Engineer: Which surface of the target does this binder cover?

Analyst: A largely helical face of an anti-sigma factor antagonist from a Chloroflexota bacterium, with hydrophobic side chains bordered by charged ones.

Engineer: Here is the target: MVETTQFDKVDVIKASGRIDSHTAPELKEAFDGLLEKKRYSLVIDMSEIDFLSSSGVWVLLETQKRCRRRKRGDLVIASANDNIQKTLDLAGLMHFMKMYEDVDAAVGSF

And the starting design, a 91-residue minibinder: LPKPIKQYELVVPRKNLEEEVKKIVEEQIAYAKSLGLDKSLVLARVNPEPGQLAKVMIFHFDEDDDPQRMTTIDIYDLGDNVRIVVTLWKK

Co-folded model of the target and the binder:
Amino acid sequence: MVETTQFDKVDVIKASGRIDSHTAPELKEAFDGLLEKKRYSLVIDMSEIDFLSSSGVWVLLETQKRCRRRKRGDLVIASANDNIQKTLDLAGLMHFMKMYEDVDAAVGSF
Amino acid sequence: LPKPIKQYELVVPRKNLEEEVKKIVEEQIAYAKSLGLDKSLVLARVNPEPGQLAKVMIFHFDEDDDPQRMTTIDIYDLGDNVRIVVTLWKK
Repeated sequence: MVETTQFDKVDVIKASGRIDSHTAPELKEAFDGLLEKKRYSLVIDMSEIDFLSSSGVWVLLETQKRCRRRKRGDLVIASANDNIQKTLDLAGLMHFMKMYEDVDAAVGSF
Repeated sequence: LPKPIKQYELVVPRKNLEEEVKKIVEEQIAYAKSLGLDKSLVLARVNPEPGQLAKVMIFHFDEDDDPQRMTTIDIYDLGDNVRIVVTLWKK
């Protein structure tokens, strides 16, 4: 399930459950809709995600690039639990994506 | 979402798993570079799907850091051997 909340110039996208090949399209559609509205300061709230597949990671990386084009914004991660952090190999992913302990910190980064 | 364009598999002794996966990763990065995709991100500690022994993901980027291809390596336990399934994906 994917829900979006707007905080001034920042949108928080909350996803829950498994993000796999069957559910990644829903997440992609949510991000694409925001990008079509020229919303480029995005937070993905991972507090309720328990699994992130290659399709999910692809969506995050692709969306982040589109946000960062011409330095318009960014896609950042909030509230990734210990299991998700281990899954994403933080050393490699920190080169590509910023992570914050909670949604407030992530929103404040913009 | 990227689409699968090629898949192949190997069956190797379990003791050779690490060596074979390392070789595959190096080969896929080199292949991506031959296509102009000079930067790759390897995620080797990805939680496997139920029934898998292990999973590796590789994301291949162009010079503008735009992901263009992905490689997934899915590893299954056969006992004394493992099956390694390599899938190449294109944007």

Analyst: The structures and binding effects are all predictions, not measurements, and may be mistaken.

Engineer: The first candidate is Gln68Ile/Arg69Glu, in the binder's fourth strand, where both residues graze target Trp58. How does it fare?

Analyst: It is predicted to bind better and becomes the incumbent, the design that subsequent replacements build on. Both new residues still only graze Trp58, so the contacts don't explain the gain.

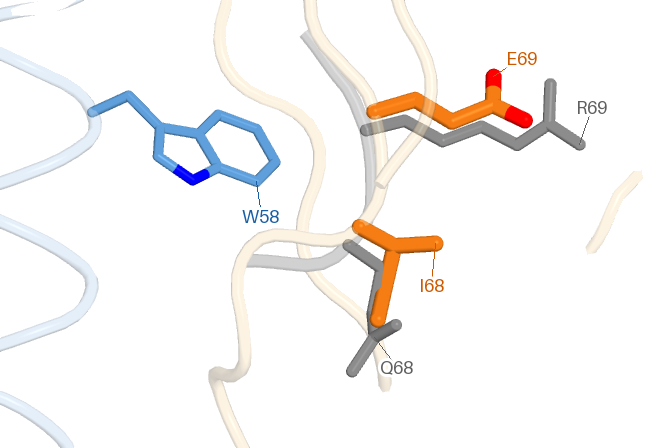
Gln68Ile/Arg69Glu beside target Trp58, with old side chains gray, new ones orange and target residues blue. Each close-up shows one of several predicted models, with close polar atoms joined by dashes; the text goes by what most predictions agree on, which may be fewer bonds.

Engineer: And Leu43Ala/Pro48Arg? Leu43, in the second strand, rests on target Val57, while loop residue Pro48 brushes target Phe51.

Analyst: That comes out far behind in the prediction. Ala43 meets target Ala91, and Arg48 hardly reaches target Asn83. Alanine may leave hydrophobic space unfilled, though losing proline could also loosen the loop.

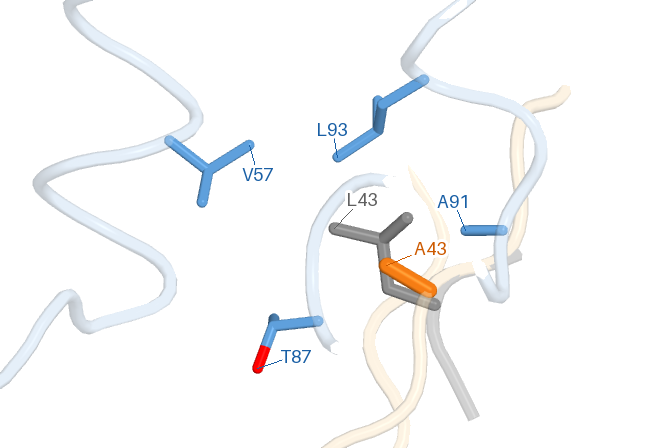
Leu43Ala with target Val57, Thr87, Ala91 and Leu93.

Engineer: What about Glu69Asp/Met70Tyr in the fourth strand? Glu69 skims target Trp58, and Met70 lies against target Ser54 and Trp58.

Analyst: Predicted binding is far worse. Asp69 still skims Trp58, while Tyr70 keeps Trp58 but loses Ser54. Tyrosine's hydroxyl may suit this spot poorly, but its effect isn't isolated.

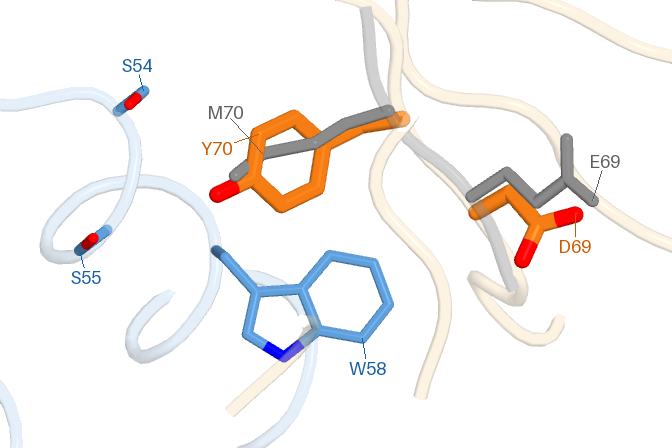
Glu69Asp/Met70Tyr near target Ser54, Ser55 and Trp58.

Engineer: Take Phe59Tyr/Thr72Met. Third-strand Phe59 contacts target Ser54, Val57, Trp58 and Leu61, and fourth-strand Thr72 just reaches Ser54.

Analyst: It falls far behind in the prediction. Tyr59 hydrogen-bonds to Ser54's backbone, Met72 stays peripheral, and binder Glu49 loses its salt bridge to target Arg18. Fitting a hydroxyl into this hydrophobic patch may shift the binder.

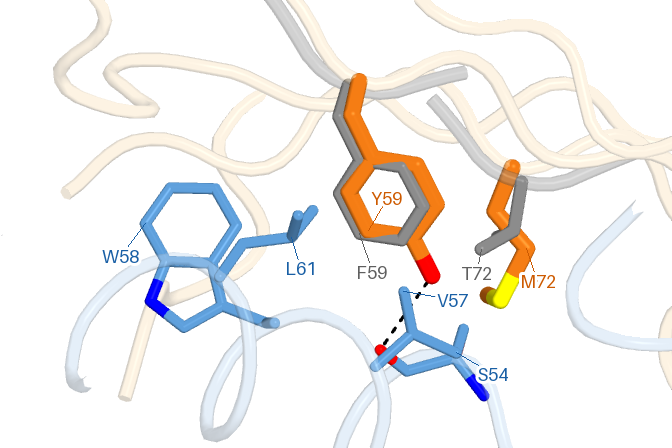
Phe59Tyr/Thr72Met with target Ser54, Val57, Trp58 and Leu61.

Engineer: How about Glu49Arg/Asp65Gln, both in loops? Glu49 pairs with target Arg18 and leans on target Phe51, while Asp65 grazes target Lys65.

Analyst: This candidate is predicted to bind far worse. The salt bridge disappears, Arg49 only brushes Phe51, and Gln65 remains marginal. A positive charge near Arg18 is plausibly repelled.

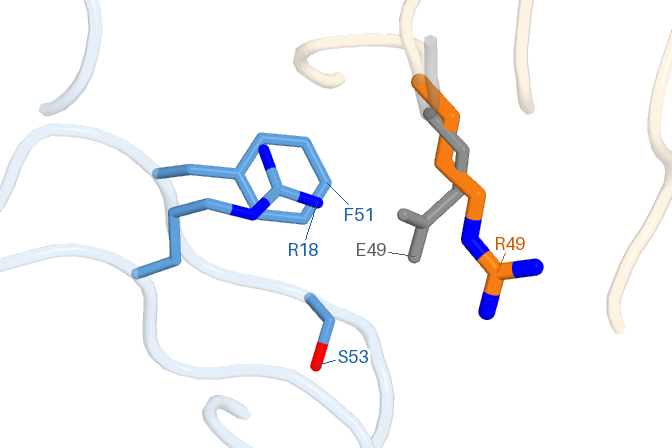
Glu49Arg beside target Arg18, Phe51 and Ser53.

Engineer: In those loops, Pro48Tyr/Asp65Glu changes residues that lightly touch target Phe51 and Lys65, respectively. What happens?

Analyst: The prediction puts it far behind. Yet Tyr48 contacts target Phe51 and Ser53 and hydrogen-bonds to target Ser54's backbone, while Glu65 still grazes Lys65. The contacts don't account for the loss; perhaps proline's rigidity matters.

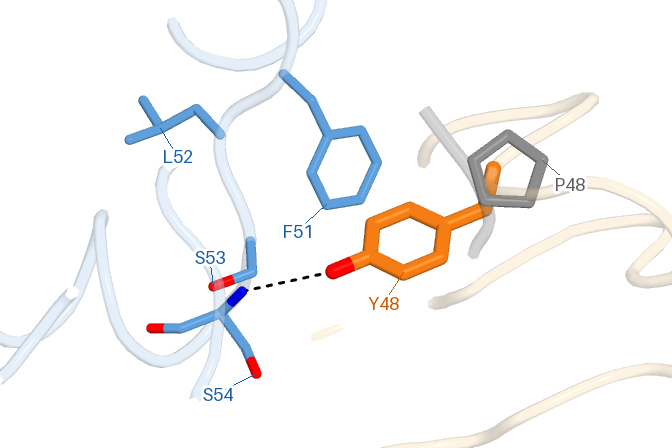
Pro48Tyr with target Phe51, Leu52, Ser53 and Ser54.

Engineer: And Arg45Gln/Glu49Gly? Second-strand Arg45 has no stable partner, and Glu49 holds target Arg18 and Phe51.

Analyst: It comes out ahead in the prediction and is the new incumbent. Gly49 gives up those contacts, but Gln45 nestles against target Phe51, Thr87 and Leu88 and hydrogen-bonds to target Leu52's backbone. Binder Ala44 gains a backbone hydrogen bond with target Asp89, and binder Leu43 adds target Leu88 and Leu93. A better-seated strand seems to outweigh the salt bridge.

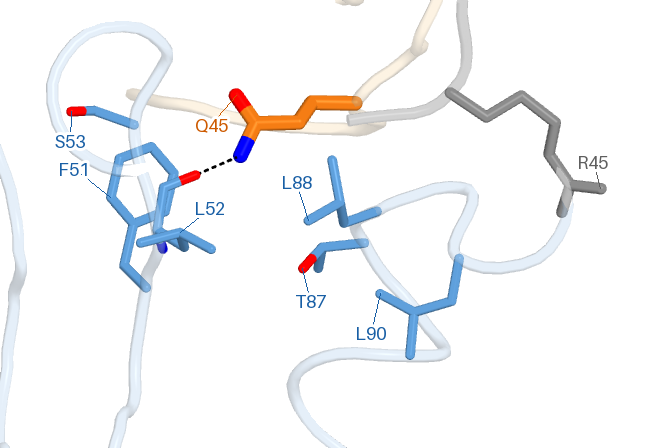
Arg45Gln among target Phe51, Leu52, Thr87 and Leu88.

Engineer: Consider Ser40Ala/Ala44Asn/Lys55Glu. In the second strand, Ser40 skims target Phe96 and Ala44 makes that backbone bond. Third-strand Lys55 skims target Ser54.

Analyst: Predicted to bind better, it takes over as incumbent. The three positions keep their contacts, while binder Val46 settles against target Thr87 and binder Asp66 forms a salt bridge with target Arg69. The benefit may be indirect, and no single replacement can be credited.

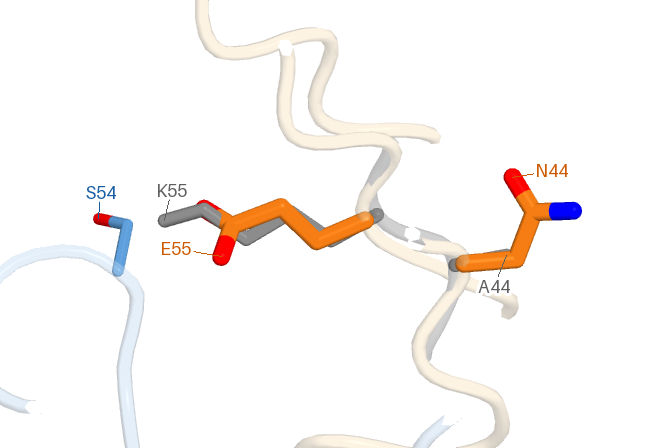
Ala44Asn/Lys55Glu with target Ser54.

Engineer: What of Pro2Glu/Leu41Phe? Pro2, in the opening loop, sits on target Trp58. Second-strand Leu41 meets target Leu61, Gly92 and Phe96.

Analyst: It is predicted to bind far worse. Glu2 finds no lasting contact, and Phe41 trades Leu61 for target Leu93. Losing proline's nonpolar ring against Trp58 may contribute, as may the bulkier phenylalanine.

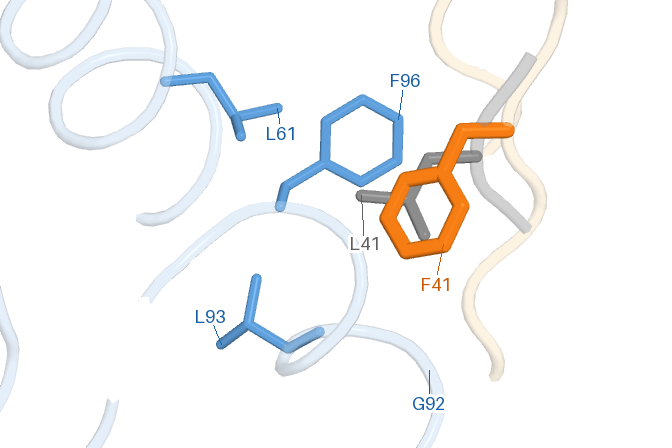
Leu41Phe with target Leu61, Gly92, Leu93 and Phe96.

Engineer: Leu41Phe/Gln45Met changes the same leucine, plus the glutamine that touches target Phe51, Thr87, Leu88 and Leu52. How does that compare?

Analyst: It comes out behind the incumbent in the prediction. Phe41 keeps leucine's partners and adds target Leu93, but Met45 loses Leu88 and the Leu52 hydrogen bond. Methionine lacks glutamine's amide, a likely cost, though Phe41 may share the blame.

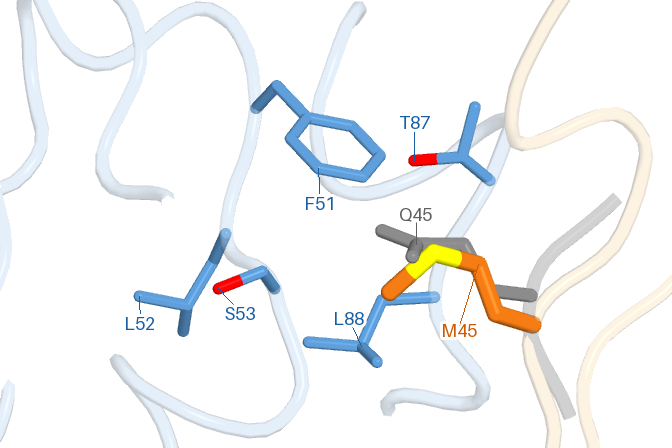
Gln45Met among target Phe51, Leu52, Thr87 and Leu88.

Engineer: And Pro2Leu/Val46Asp/Met57Asp? Pro2 rests on target Trp58, second-strand Val46 contacts target Thr87 and bonds to its backbone, and third-strand Met57 lies against target Ser54.

Analyst: Far worse binding is predicted. Leu2 and Asp57 keep their partners, but Asp46 scarcely reaches Thr87, and the backbone bonds to target Thr87 and Asp89 both vanish. The cost of shielding carboxylates from water may unseat the strand.

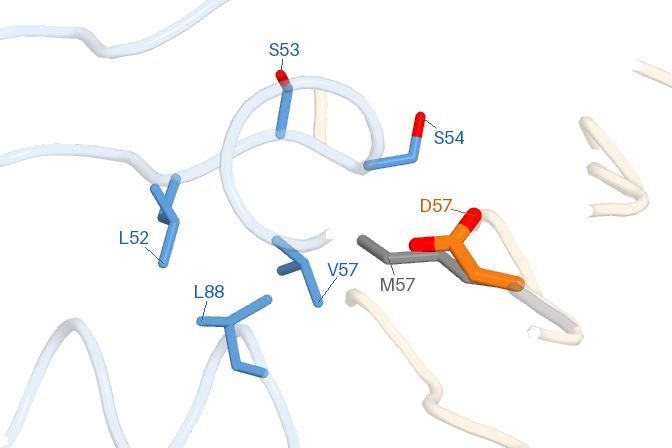
Met57Asp near target Ser53, Ser54, Val57 and Leu88.

Engineer: Pro2Trp/Phe61Ile alters that proline on target Trp58, along with third-strand Phe61, which touches target Phe96. The result?

Analyst: It lands far behind in the prediction. No reliable bound arrangement emerges, so there are no new contacts to interpret and the cause stays open.

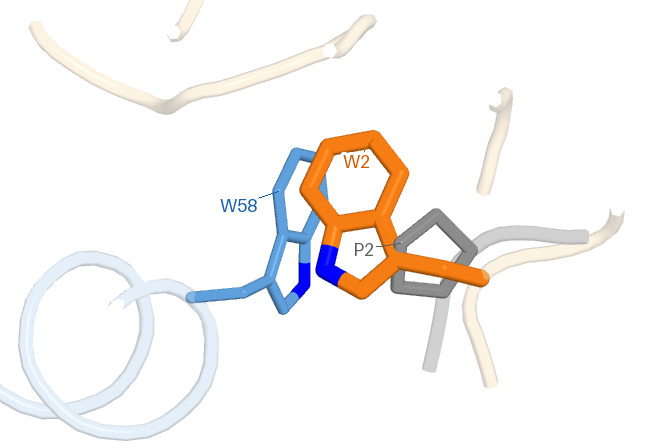
Pro2Trp beside target Trp58, with the variant laid onto the incumbent's pose.

Engineer: What about Asn44Gly/Val46Ile? These second-strand residues make backbone bonds with target Asp89 and Thr87, respectively, and Val46 also presses against Thr87.

Analyst: That is predicted to bind worse. Both bonds survive, but Ile46 loses the close fit against Thr87. Isoleucine may sit less neatly, or glycine may make the strand too flexible.

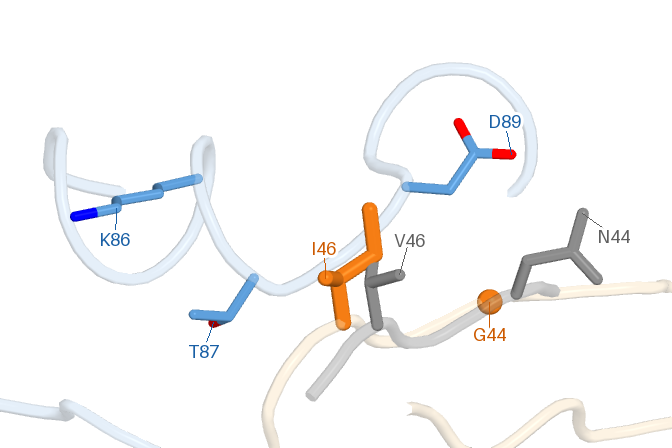
Asn44Gly/Val46Ile along target Lys86, Thr87 and Asp89.

Engineer: Take Leu43Phe/Ile68Gln. Leu43 now sits among target Val57, Leu88, Gly92 and Leu93, while Ile68 grazes target Trp58.

Analyst: The prediction leaves it far behind. Phe43 keeps only Val57 and Leu88, and the backbone bonds to target Thr87 and Asp89 are lost, suggesting the ring wedges the strand away. Gln68 still grazes Trp58, but it undoes an adopted replacement and could contribute.

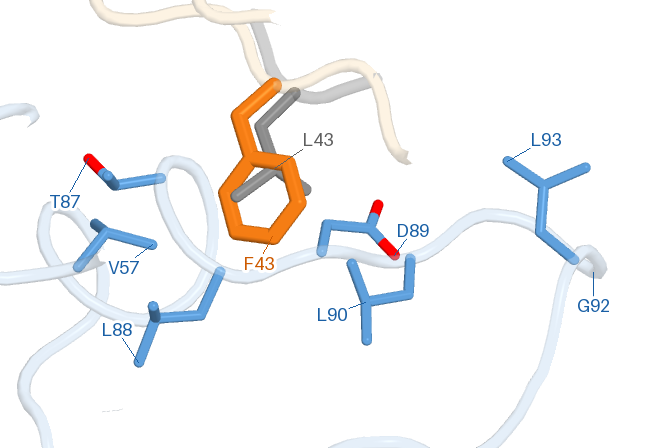
Leu43Phe among target Val57, Leu88, Gly92 and Leu93.

Engineer: How does Asp64Tyr/Ile68Met do? Loop residue Asp64 hydrogen-bonds through its backbone to target Lys65, and Ile68 brushes target Trp58.

Analyst: It comes out about level in the prediction, so the incumbent stays. Tyr64 keeps the bond and Met68 the light touch, probably because neither depends much on the side chain.

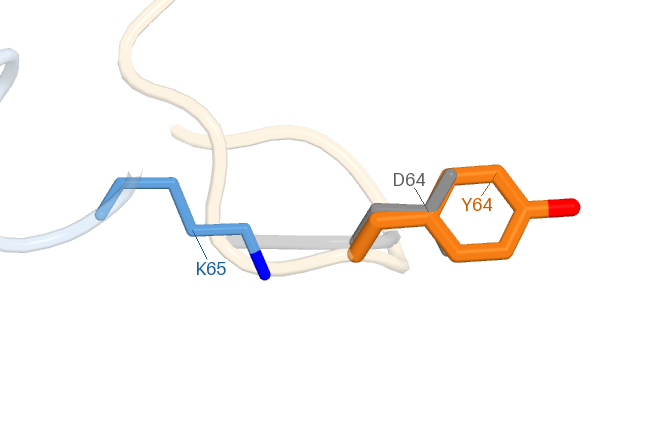
Asp64Tyr beside target Lys65.

Engineer: And Leu43Ile/Met70Phe? Leu43 contacts target Val57, Leu88, Gly92 and Leu93, and Met70 covers target Ser54 and Trp58.

Analyst: Predicted binding is about the same, and the incumbent stands. Ile43 retains Leu88 and Leu93, while Phe70 keeps both partners. These hydrophobic replacements appear tolerated, at least together.

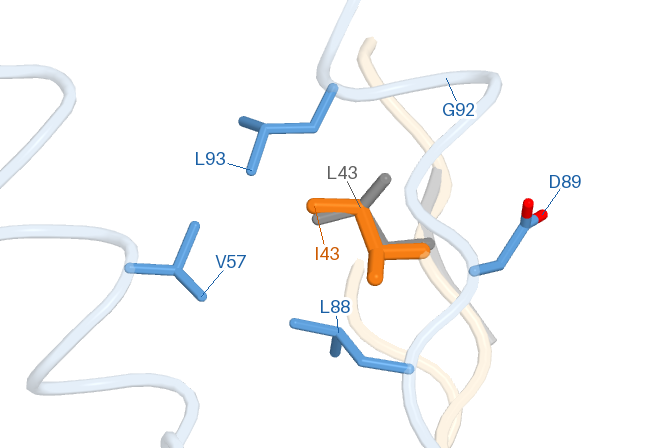
Leu43Ile with target Val57, Leu88, Gly92 and Leu93.

Engineer: Which design is best overall?

Analyst: The one carrying Ser40Ala/Ala44Asn/Arg45Gln/Glu49Gly/Lys55Glu/Gln68Ile/Arg69Glu. It is predicted to bind far better than the start, with a confidently modelled interface.

Its sequence is: LPKPIKQYELVVPRKNLEEEVKKIVEEQIAYAKSLGLDKALVLNQVNPGPGQLAEVMIFHFDEDDDPIEMTTIDIYDLGDNVRIVVTLWKK

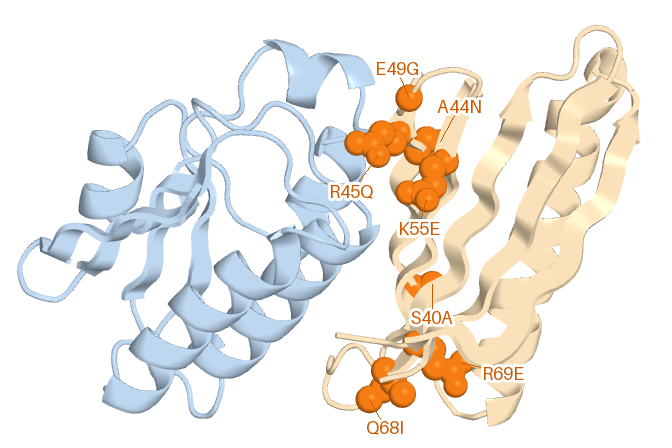
The final complex, with the target pale blue, the binder pale orange and side chains that differ from the start as orange spheres.

Engineer: So what does this target want from a binder?

Analyst: The predictions favor a strand whose backbone, at binder positions 44 and 46, pairs with target Asp89 and Thr87. Along it they favor Leu41 against target Leu61 and Phe96, a medium aliphatic side chain at 43, Gln45 with its amide reaching target Leu52, and compact Val46. They also favor nonpolar cover for target Trp58 from binder Pro2, Phe59 and methionine or phenylalanine at 70. Binder Phe61 adds to the contact with target Phe96, and binder Asp66 and Lys91 pair with target Arg69 and Glu62.

Replacements always come in groups here, so individual rules are inferences. Still, on the binder the predictions disfavor alanine or phenylalanine at 43, phenylalanine at 41, aspartate at 46 and 57, tyrosine at 59 or 70, arginine at 49 and losing Pro48. They favor a well-seated strand and snug hydrophobic packing over simply adding contacts.